Side-chain edits in a minibinder against a haloacid dehalogenase

The target is a haloacid dehalogenase from Oscillospiraceae, and the sequence used here may be a single domain of the protein. The site spans helices, strands and loops, with many lysines and arginines alongside small nonpolar patches built around prolines.

Target sequence: MKQTIFASDLDNTLIFSYKHALDTDLCVEYLDGKPQGYLPPTAPAMLEELMEKALFIPVTSRSVEQYLRIQFPLRCRPRYGAAANGGILLDGGAVDQVWRQESLELVRPWRQAMEEVLAAMEEQPQAKRFRMVDELFVFAACDGPQEALTLREKLRNRTPLDVEVTGRKVYCFPPSMHKGAAVDRLRARFGAERVICAGDSPIDRPMLERADVAIVPHGQLAQGLPCPERAVCGPGERFYEFVLRQAAARIE

The binder is a minibinder of 86 residues with three helices.

Starting sequence: SDYELEGFSLDEILEFLQALLSAVDSDHSDKDPDGSDPDNYKDLEYQARRVMKHLATTSYPDGEQTHRRELYAFAEDIAAAARALQ

In silico complex, binder last:
């Protein structure tokens, strides 16, 4: 009987880019035959052990399609994954339609705002690629962080959506569509007594605020979190290894 | 191409540095919508070093000197991380 959820972001929290991969790291994602995403070599065994005592659920801003590209080793494959910033719950790779319909209702008041932001992005040279993601939020990719911040400044006073920047990416979320709402829904769905969360960016903050334990890469993301327990990674350690060690230590 | 830093508060500079760090950490596909280019790390290092130069050459009130030095160190760490990935 699992009464603890380990709710973790994926990119730059548990998995990482080929650009950071060491020869010993395990490739878990391919795109057009090219390696993309990786796990540390110790992660499958650590996750397998963790999953004996807790429910591991990725909570990611990845679209459903992007999430499904990740091929976790069978020994550590999570049954559930919350893609599209928590708006789509996958059960063994199948979309939970009740969860999806609830999410669509949560974002319905914001649908016009999402359409308006998409139209606005057509006018912005910084928005190199942009789209609606799973009918739940708007995404744009820029050439670099400076373009992403410029795009955010152009949009933030023109829309009621929450405009978030991560690296060179811009997310426009309905205020109802955040990872904190996902954690609340997961607690209710699974009757969880305790949630351990890990994340690396401001998009993860609503989830981290709901956690009993928050695992973060640096102190700026830990500031002001209400949770009773925090683990902050040091500079001499890879965060994606730190996350698993810290989560495992707290599930016993 | 260069993000204009003149007139920015230290909080605005922190925000830019956080976006630079996220880009160093997050880019993971040549063909993904979030796509990466090997030259991105050279530009990310350049931008972090440009912030270092700006912080070293711009006058700030005495009450902000600790924050300025902390941001300089943060920019230096980002530059080193970007350099290591080249």
């Amino acid at each position: 009987m699992k009464q603890t959820i380990f709710a973790s972001d994926l990119d730059n929290t548990l998995i990482f880019s080929y650009k950071h991969a060491l020869d010993t790291d395990l490739c878990v994602e391919y795109l057009d035959g090219k390696p993309q995403g990786y796990l540390p070599p110790t992660a499958p065994a650590m996750l397998e052990e963790l999953m004996e005592k807790a429910l591991f659920i990725p909570v990611t801003s990845r679209s459903v399609e992007q999430y499904l590209r990740i091929q976790f080793p069978l020994r550590c494959r999570p049954r559930y994954g919350a893609a599209a910033n928590g708006g789509i719950l996958l059960d063994g790779g199948a979309v939970d339609q009740v969860w999806r319909q609830e999410s669509l209702e949560l974002v319905r008041p914001w649908r016009q705002a999402m359409e308006e932001v998409l139209a606005a992005m057509e006018e912005q040279p910084q928005a190199k690629r942009f789209r609606m993601v799973d009918e739940l939020f708007v995404f744009a990719a820029c050439d670099g962080p400076q373009e992403a911040l410029t795009l955010r400044e152009k949009l933030r006073n023109r829309t009621p959506l929450d405009v978030e920047v991560t690296g060179r990416k811009v997310y426009c979320f309905p205020p109802s569509m955040h990872k904190g709402a996902a954690v609340d829904r997961l607690r209710a769905r699974f009757g969880a007594e305790r949630v351990i969360c890990a994340g690396d960016s401001p998009i993860d903050r609503p989830m981290l605020e709901r956690a009993d334990v928050a695992i973060v890469p640096h102190g700026q993301l830990a500031q002001g979190l209400p949770c009773p327990e925090r683990a902050v990674c040091g500079p001499g350690e890879r965060f994606y290894e730190f996350v698993l060690r810290q989560a495992a230590a707290r599930i016993e | 191409s260069d993000y204009e830093l003149e007139g920015f508060s230290l909080d605005e500079i922190l925000e830019f540095l956080q976006a630079l760090l996220s880009a160093v950490d997050s880019d993971h596909s040549d063909k993904d919508p979030d796509g990466s280019d090997p030259d991105n790390y050279k530009d990310l290092e350049y931008q972090a070093r440009r912030v270092m130069k700006h912080l070293a050459t711009t006058s700030y009130p005495d009450g902000e000197q600790t924050h300025r030095r902390e941001l300089y160190a943060f920019a230096e760490d980002i530059a080193a991380a970007a350099r290591a990935l080249q």

All structures here are computed predictions, and each outcome is calculated from the modelled interface rather than measured. Every step modifies the running best and is compared with it.

In the starting model, the binder's first helix supplies much of the interface. Its Phe16 lies against target Gln146 and Leu149, its Leu20 and Ala23 meet target Pro145, and its Glu15 forms a salt bridge with target Arg152.

The first step is Asp25Gln, at the end of that helix, where the aspartate rests on target Asn12 and has a backbone hydrogen bond with target His20. The calculation favors the edit, and it is carried forward. Glutamine keeps both contacts, while binder His28 loses a hydrogen bond to target Arg62. The contacts do not explain the gain, but target Asp200 is nearby, and removing a negative charge may relieve repulsion.

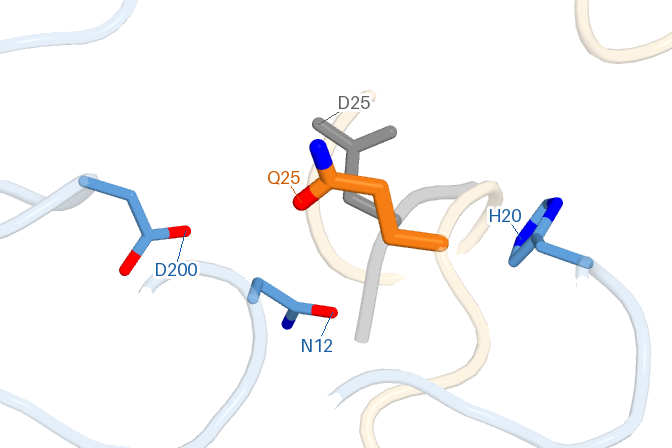
Asp25Gln beside target Asn12, His20 and Asp200, with the old side chain in gray, the new one in orange and target residues in blue. In every panel, a dashed line is a polar contact in that particular model; a bond that most other predictions lack is treated as absent in the text.

Gln18Phe changes a first-helix glutamine that sits against target Pro202. The variant is a better predicted binder and becomes the running best. Phenylalanine stays on Pro202 and also reaches target His218 and Gln220. Proline and histidine rings offer surfaces that a nonpolar side chain can cover, which probably suits this patch better than a polar amide does.

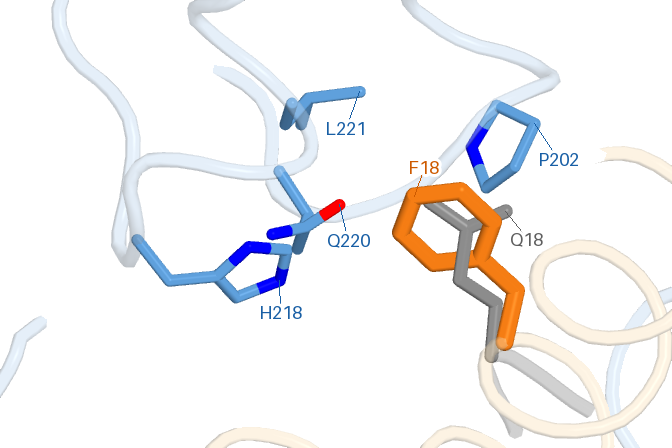
Gln18Phe with target Pro202, His218, Gln220 and Leu221.

One helical turn along, Ser22Leu replaces a serine in contact with target Thr166. Predicted binding is about the same, so serine stays. Leucine adds contact with target Ser201, and binder Asp39 gains a salt bridge to target Lys19. Additional contacts in a model need not add up to a better design.

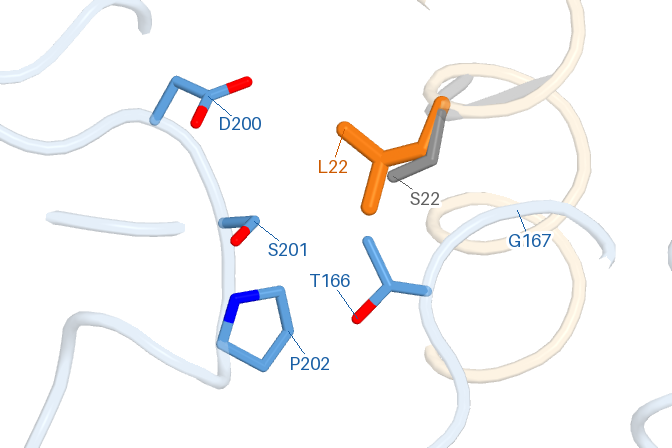
Ser22Leu among target Thr166, Gly167, Asp200, Ser201 and Pro202.

Lys31Tyr falls in the long loop after the binder's first helix, where the lysine has no consistent partner on the target. The calculation is indifferent, and the edit is set aside. Tyrosine lies against target Ala141 and Lys169 and makes a backbone hydrogen bond with target Arg129. The cost of burying polar groups may offset these gains.

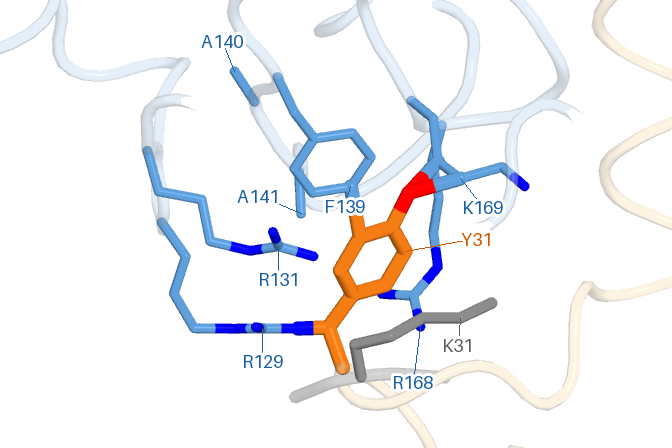
Lys31Tyr near target Arg129, Arg131, Phe139, Ala141 and Lys169.

Gln25Asn shortens the binder side chain that rests on target Asn12 by one methylene group. This edit is favored by the calculation and joins the running best. Asparagine touches the same target residue and is likewise uncharged. Its amide may settle more comfortably here, though the contacts show no clear reason for the difference.

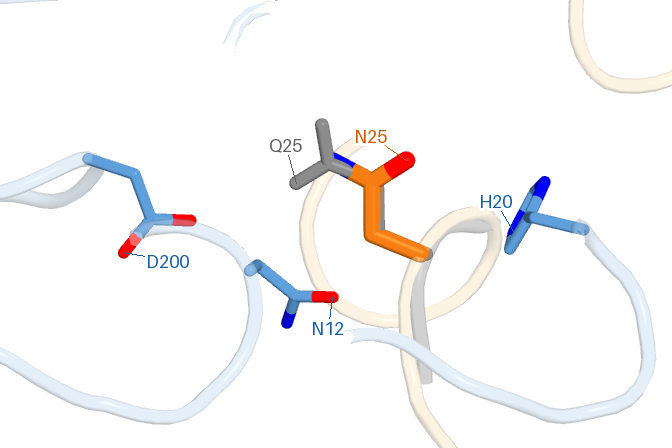
Gln25Asn beside target Asn12, His20 and Asp200.

In the binder's third helix, Phe74Arg replaces a ring lying against target His218 and Gln220. The result is a poorer predicted binder, and phenylalanine is retained. Arginine still touches His218 and now hydrogen bonds to Gln220. That bond apparently does not make up for placing a flexible, charged group on the patch that binder Phe18 also covers.

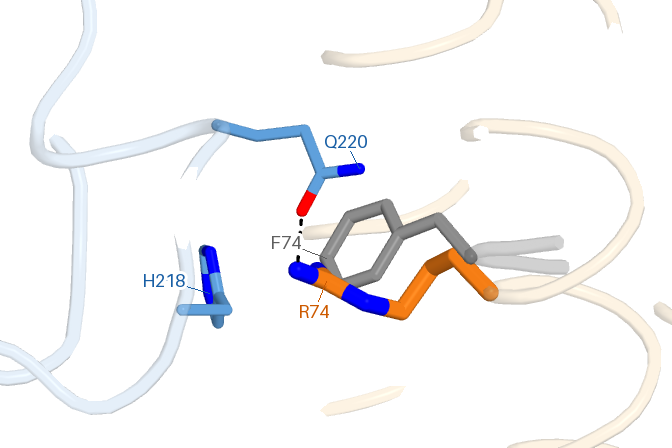
Phe74Arg with target His218 and Gln220.

The next step combines Ala23Asp, Asp30Lys and Leu85Asp. Binder Ala23 meets target Pro145, Asp30 in the long loop only grazes target Leu31, Gln66 and Arg69, and Leu85 in the third helix rests on target His20. The calculation strongly disfavors the combination, and it is dropped. The variant cannot be placed reliably on the target, so its contacts are unknown. Charges at two nonpolar contacts could be costly, as could a lysine near target Arg69, but no single edit can be blamed.

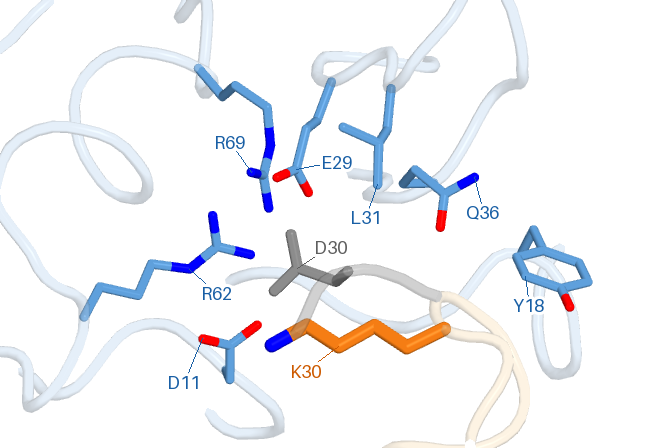
Asp30Lys, with the variant laid onto the earlier design's pose, near target Leu31, Gln36, Arg62 and Arg69.

Phe8Arg, Ser36Val and Asp39Pro are made together, all in binder loops. Neither Phe8 nor Ser36 holds a stable contact with the target, and Asp39 just brushes target Arg168. This variant is a better predicted binder, and all three edits are carried forward. Arg8 forms a salt bridge with target Glu153, Pro39 lies against Arg168, and Val36 lightly touches a surface that includes target Arg129 and Ala141.

The binder also shifts on the target. Its Asp32 exchanges a salt bridge with target Arg129 for one with Arg69, and its Asp34 gains a salt bridge to target Arg131 and a hydrogen bond to Gln66. Binder Ala19 leaves target Leu149, and binder Asp37 loses its salt bridge to target Lys19. Better charge pairing and a loop stiffened by proline may both contribute, but the credit belongs to the set.

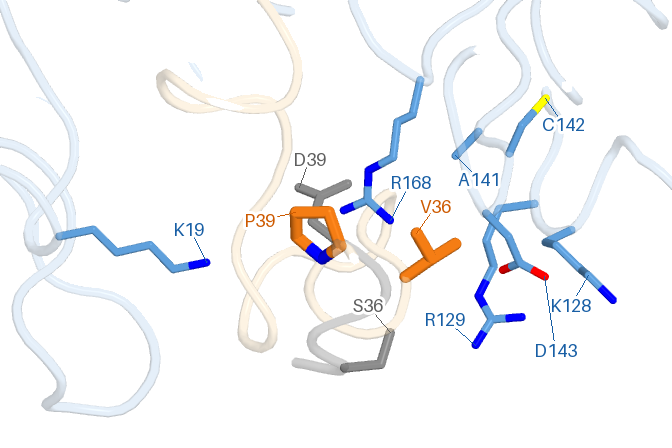
Ser36Val and Asp39Pro, with the old binder laid onto the new pose, near target Lys19, Arg129, Ala141, Asp143 and Arg168.

Ser1Tyr alters the binder's amino terminus, which has a backbone hydrogen bond with target Gln146. The edit is neither favored nor disfavored, and the running best stands. Tyrosine keeps that bond, lies along target Gln146 and Glu147, and hydrogen bonds to target Thr150. Binder Pro33 also gains a backbone hydrogen bond with target Arg129. Contacts made by a potentially mobile chain end may be worth little.

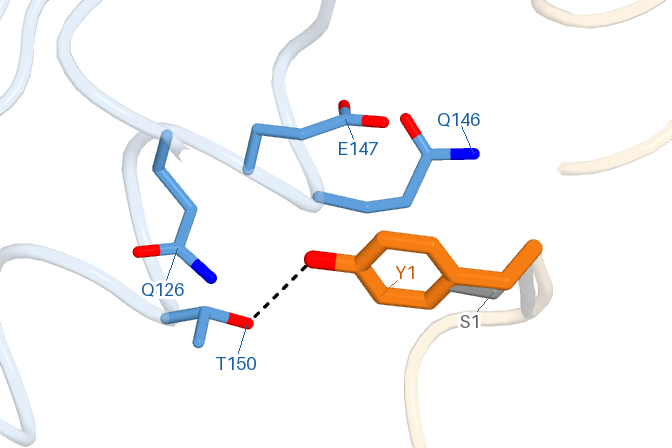
Ser1Tyr with target Gln126, Gln146, Glu147 and Thr150.

Glu70Gln removes the charge from a third-helix residue that skims target Gln220 and Gln223. Predicted binding hardly changes, and glutamate remains. Glutamine makes the same marginal contacts, and the backbone bond between binder Pro33 and target Arg129 appears here too. The position seems too peripheral for its charge to matter.

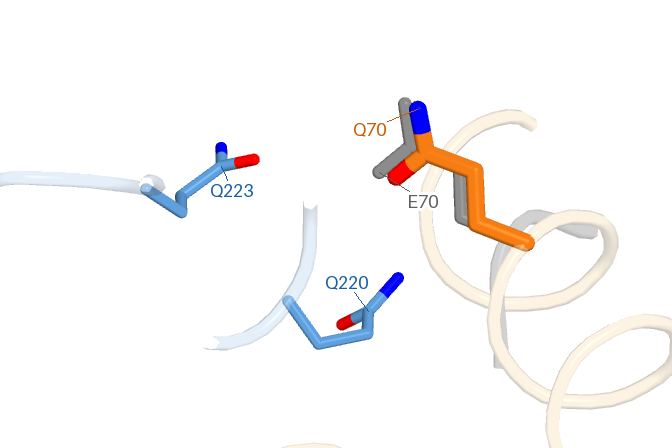
Glu70Gln beside target Gln220 and Gln223.

Phe16Tyr adds a hydroxyl to a first-helix ring that, in the running best, covers target Pro145, Gln146 and Leu149. The edit is disfavored by the calculation and is discarded. Tyrosine retains Gln146 and Leu149 but loses Pro145. A hydroxyl needs water or a hydrogen-bonding partner, and accommodating it probably draws the ring away from this largely nonpolar patch.

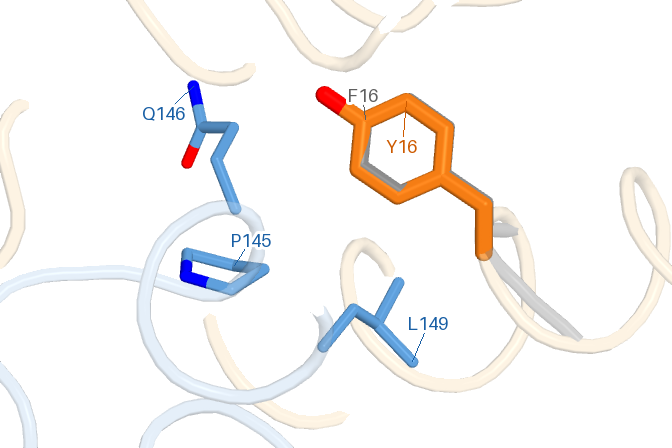
Phe16Tyr against target Pro145, Gln146 and Leu149.

Phe18Ile puts a branched aliphatic side chain in place of the binder ring on target Pro202, His218 and Gln220. The two designs are comparable predicted binders, so phenylalanine stays. Isoleucine holds Pro202 and His218 but gives up Gln220, while binder Pro33 again gains its backbone bond with target Arg129. Nonpolar coverage appears to matter more here than aromaticity.

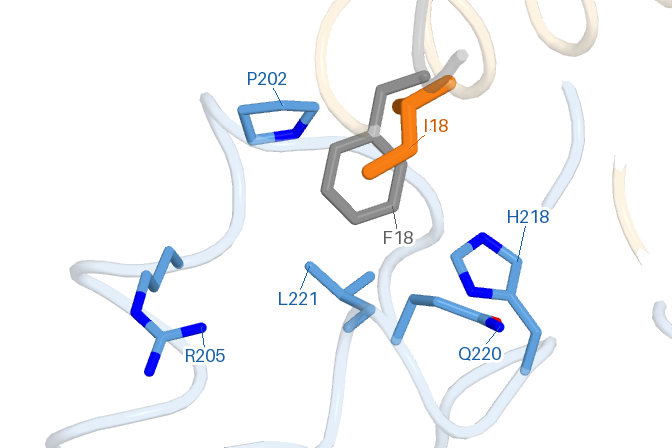
Phe18Ile with target Pro202, Arg205, His218, Gln220 and Leu221.

Asp37Gly removes the side chain from a binder loop residue that has a backbone hydrogen bond with target Arg168. The calculation favors this variant, which becomes the running best. Glycine keeps the bond and adds nothing, so the contacts leave the result unexplained. It may let the loop turn with less strain, or it may help by removing a charge that no longer pairs with target Lys19.

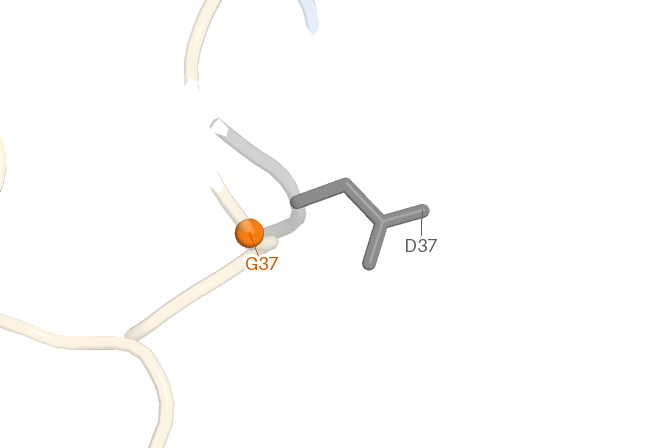
Asp37Gly, with no target residue close enough to be drawn.

Asn25Met returns to the binder position that touches target Asn12 and has a backbone hydrogen bond with target His20. The calculation has no clear preference, and asparagine is kept. Methionine trades those interactions for packing against His20. Binder Val24 and Ser26 gain backbone hydrogen bonds with target Lys19, while binder Asp27 loses its salt bridge to that lysine. This tolerance fits the idea that being uncharged matters more at position 25 than having an amide.

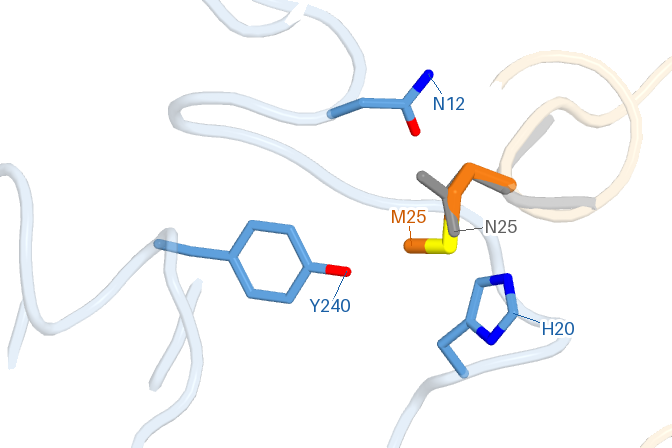
Asn25Met beside target Asn12, His20 and Tyr240.

Ser22Arg introduces a long, positive side chain where the binder's serine meets target Thr166. Predicted binding stays level, and the edit is not adopted. Arginine touches target Thr166 and Gly167, forms a salt bridge with Asp200 and hydrogen bonds to Ser201. Other first-helix contacts rearrange, with binder Asn25 losing target Asn12. The new polar bonds may only repay the cost of stripping water from arginine.

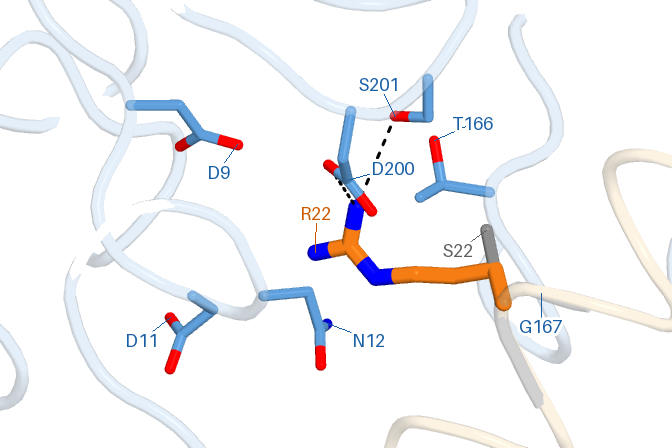
Ser22Arg among target Asn12, Thr166, Gly167, Asp200 and Ser201.

His28Tyr exchanges rings at a binder loop position that now has no persistent target contact. The outcome is neutral in the calculation, and histidine remains. Tyrosine finds no lasting partner either, which probably explains why the exchange matters so little.

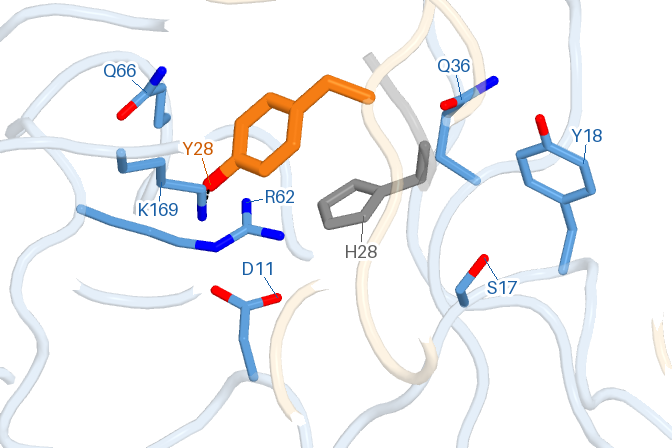
His28Tyr in the neighborhood of target Ser17, Tyr18, Gln36, Arg62 and Gln66.

Next to it, Ser29Thr adds a methyl group to a binder residue in glancing contact with target Gln36. The variant is neither a better nor a poorer predicted binder, and serine is retained. Threonine brushes target Leu31 as well as Gln36, while binder Tyr41 loses a hydrogen bond to target Lys19. The methyl group likely buries too little surface to count.

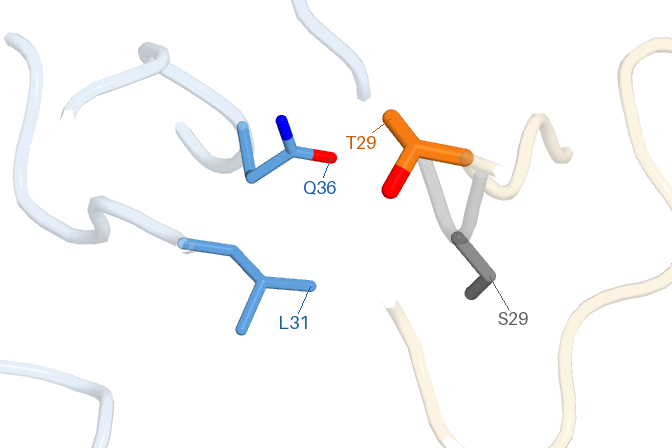
Ser29Thr with target Leu31 and Gln36.

Leu20Val shortens a first-helix side chain that rests on target Pro145. The variant is a far poorer predicted binder, and leucine stays. Valine still touches Pro145, but the binder shifts. Its Glu12 gains a salt bridge to target Arg156, and its Pro39 meets target Lys19 and His20. Meanwhile, binder Lys31 leaves target Asp32, binder Asp32 loses its salt bridge to target Arg69, and binder Asp34 loses its hydrogen bond to target Gln66. Valine has less reach than leucine and is less suited to helices, so it may reseat the helix and pull the long loop from its partners.

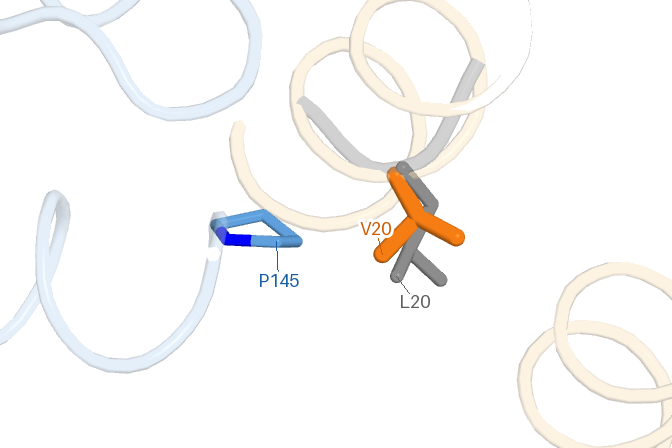
Leu20Val against target Pro145.

The best design overall is the one produced by the Asp37Gly step. It differs from the start by Phe8Arg, Gln18Phe, Asp25Asn, Ser36Val, Asp37Gly and Asp39Pro, and it is a far better predicted binder, with a confidently modelled interface.

Final sequence: SDYELEGRSLDEILEFLFALLSAVNSDHSDKDPDGVGPPNYKDLEYQARRVMKHLATTSYPDGEQTHRRELYAFAEDIAAAARALQ

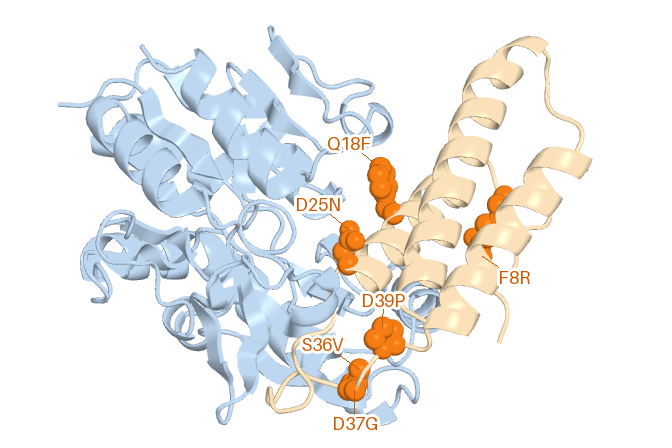
The whole final complex, with the target in pale blue, the binder in pale orange and the side chains that differ from the start as orange spheres.

For this target, the predictions favor nonpolar side chains on two patches. The patch around target Pro145 and Leu149 is the more selective, preferring phenylalanine to tyrosine at binder position 16 and, by a wide margin, leucine to valine at 20. The patch around target Pro202, His218 and Gln220 accepts phenylalanine or isoleucine at binder position 18 and prefers phenylalanine to arginine at 74. Binder position 25 does best with an uncharged residue such as asparagine or methionine.

Around these patches, the favored design pairs charges. Binder Arg8 and Glu15 meet target Glu153 and Arg152, while Asp27, Asp32 and Asp34 in the binder's long loop engage target Lys19, Arg168, Arg69 and Arg131. The calculation prefers glycine to aspartate at binder position 37, and supports Arg8, Val36 and Pro39 as a group. It argues against combining aspartates at binder positions 23 and 85 with lysine at 30, and finds little to gain from the larger side chains tried at 1, 22, 28, 29 and 31, even when they touch more of the target.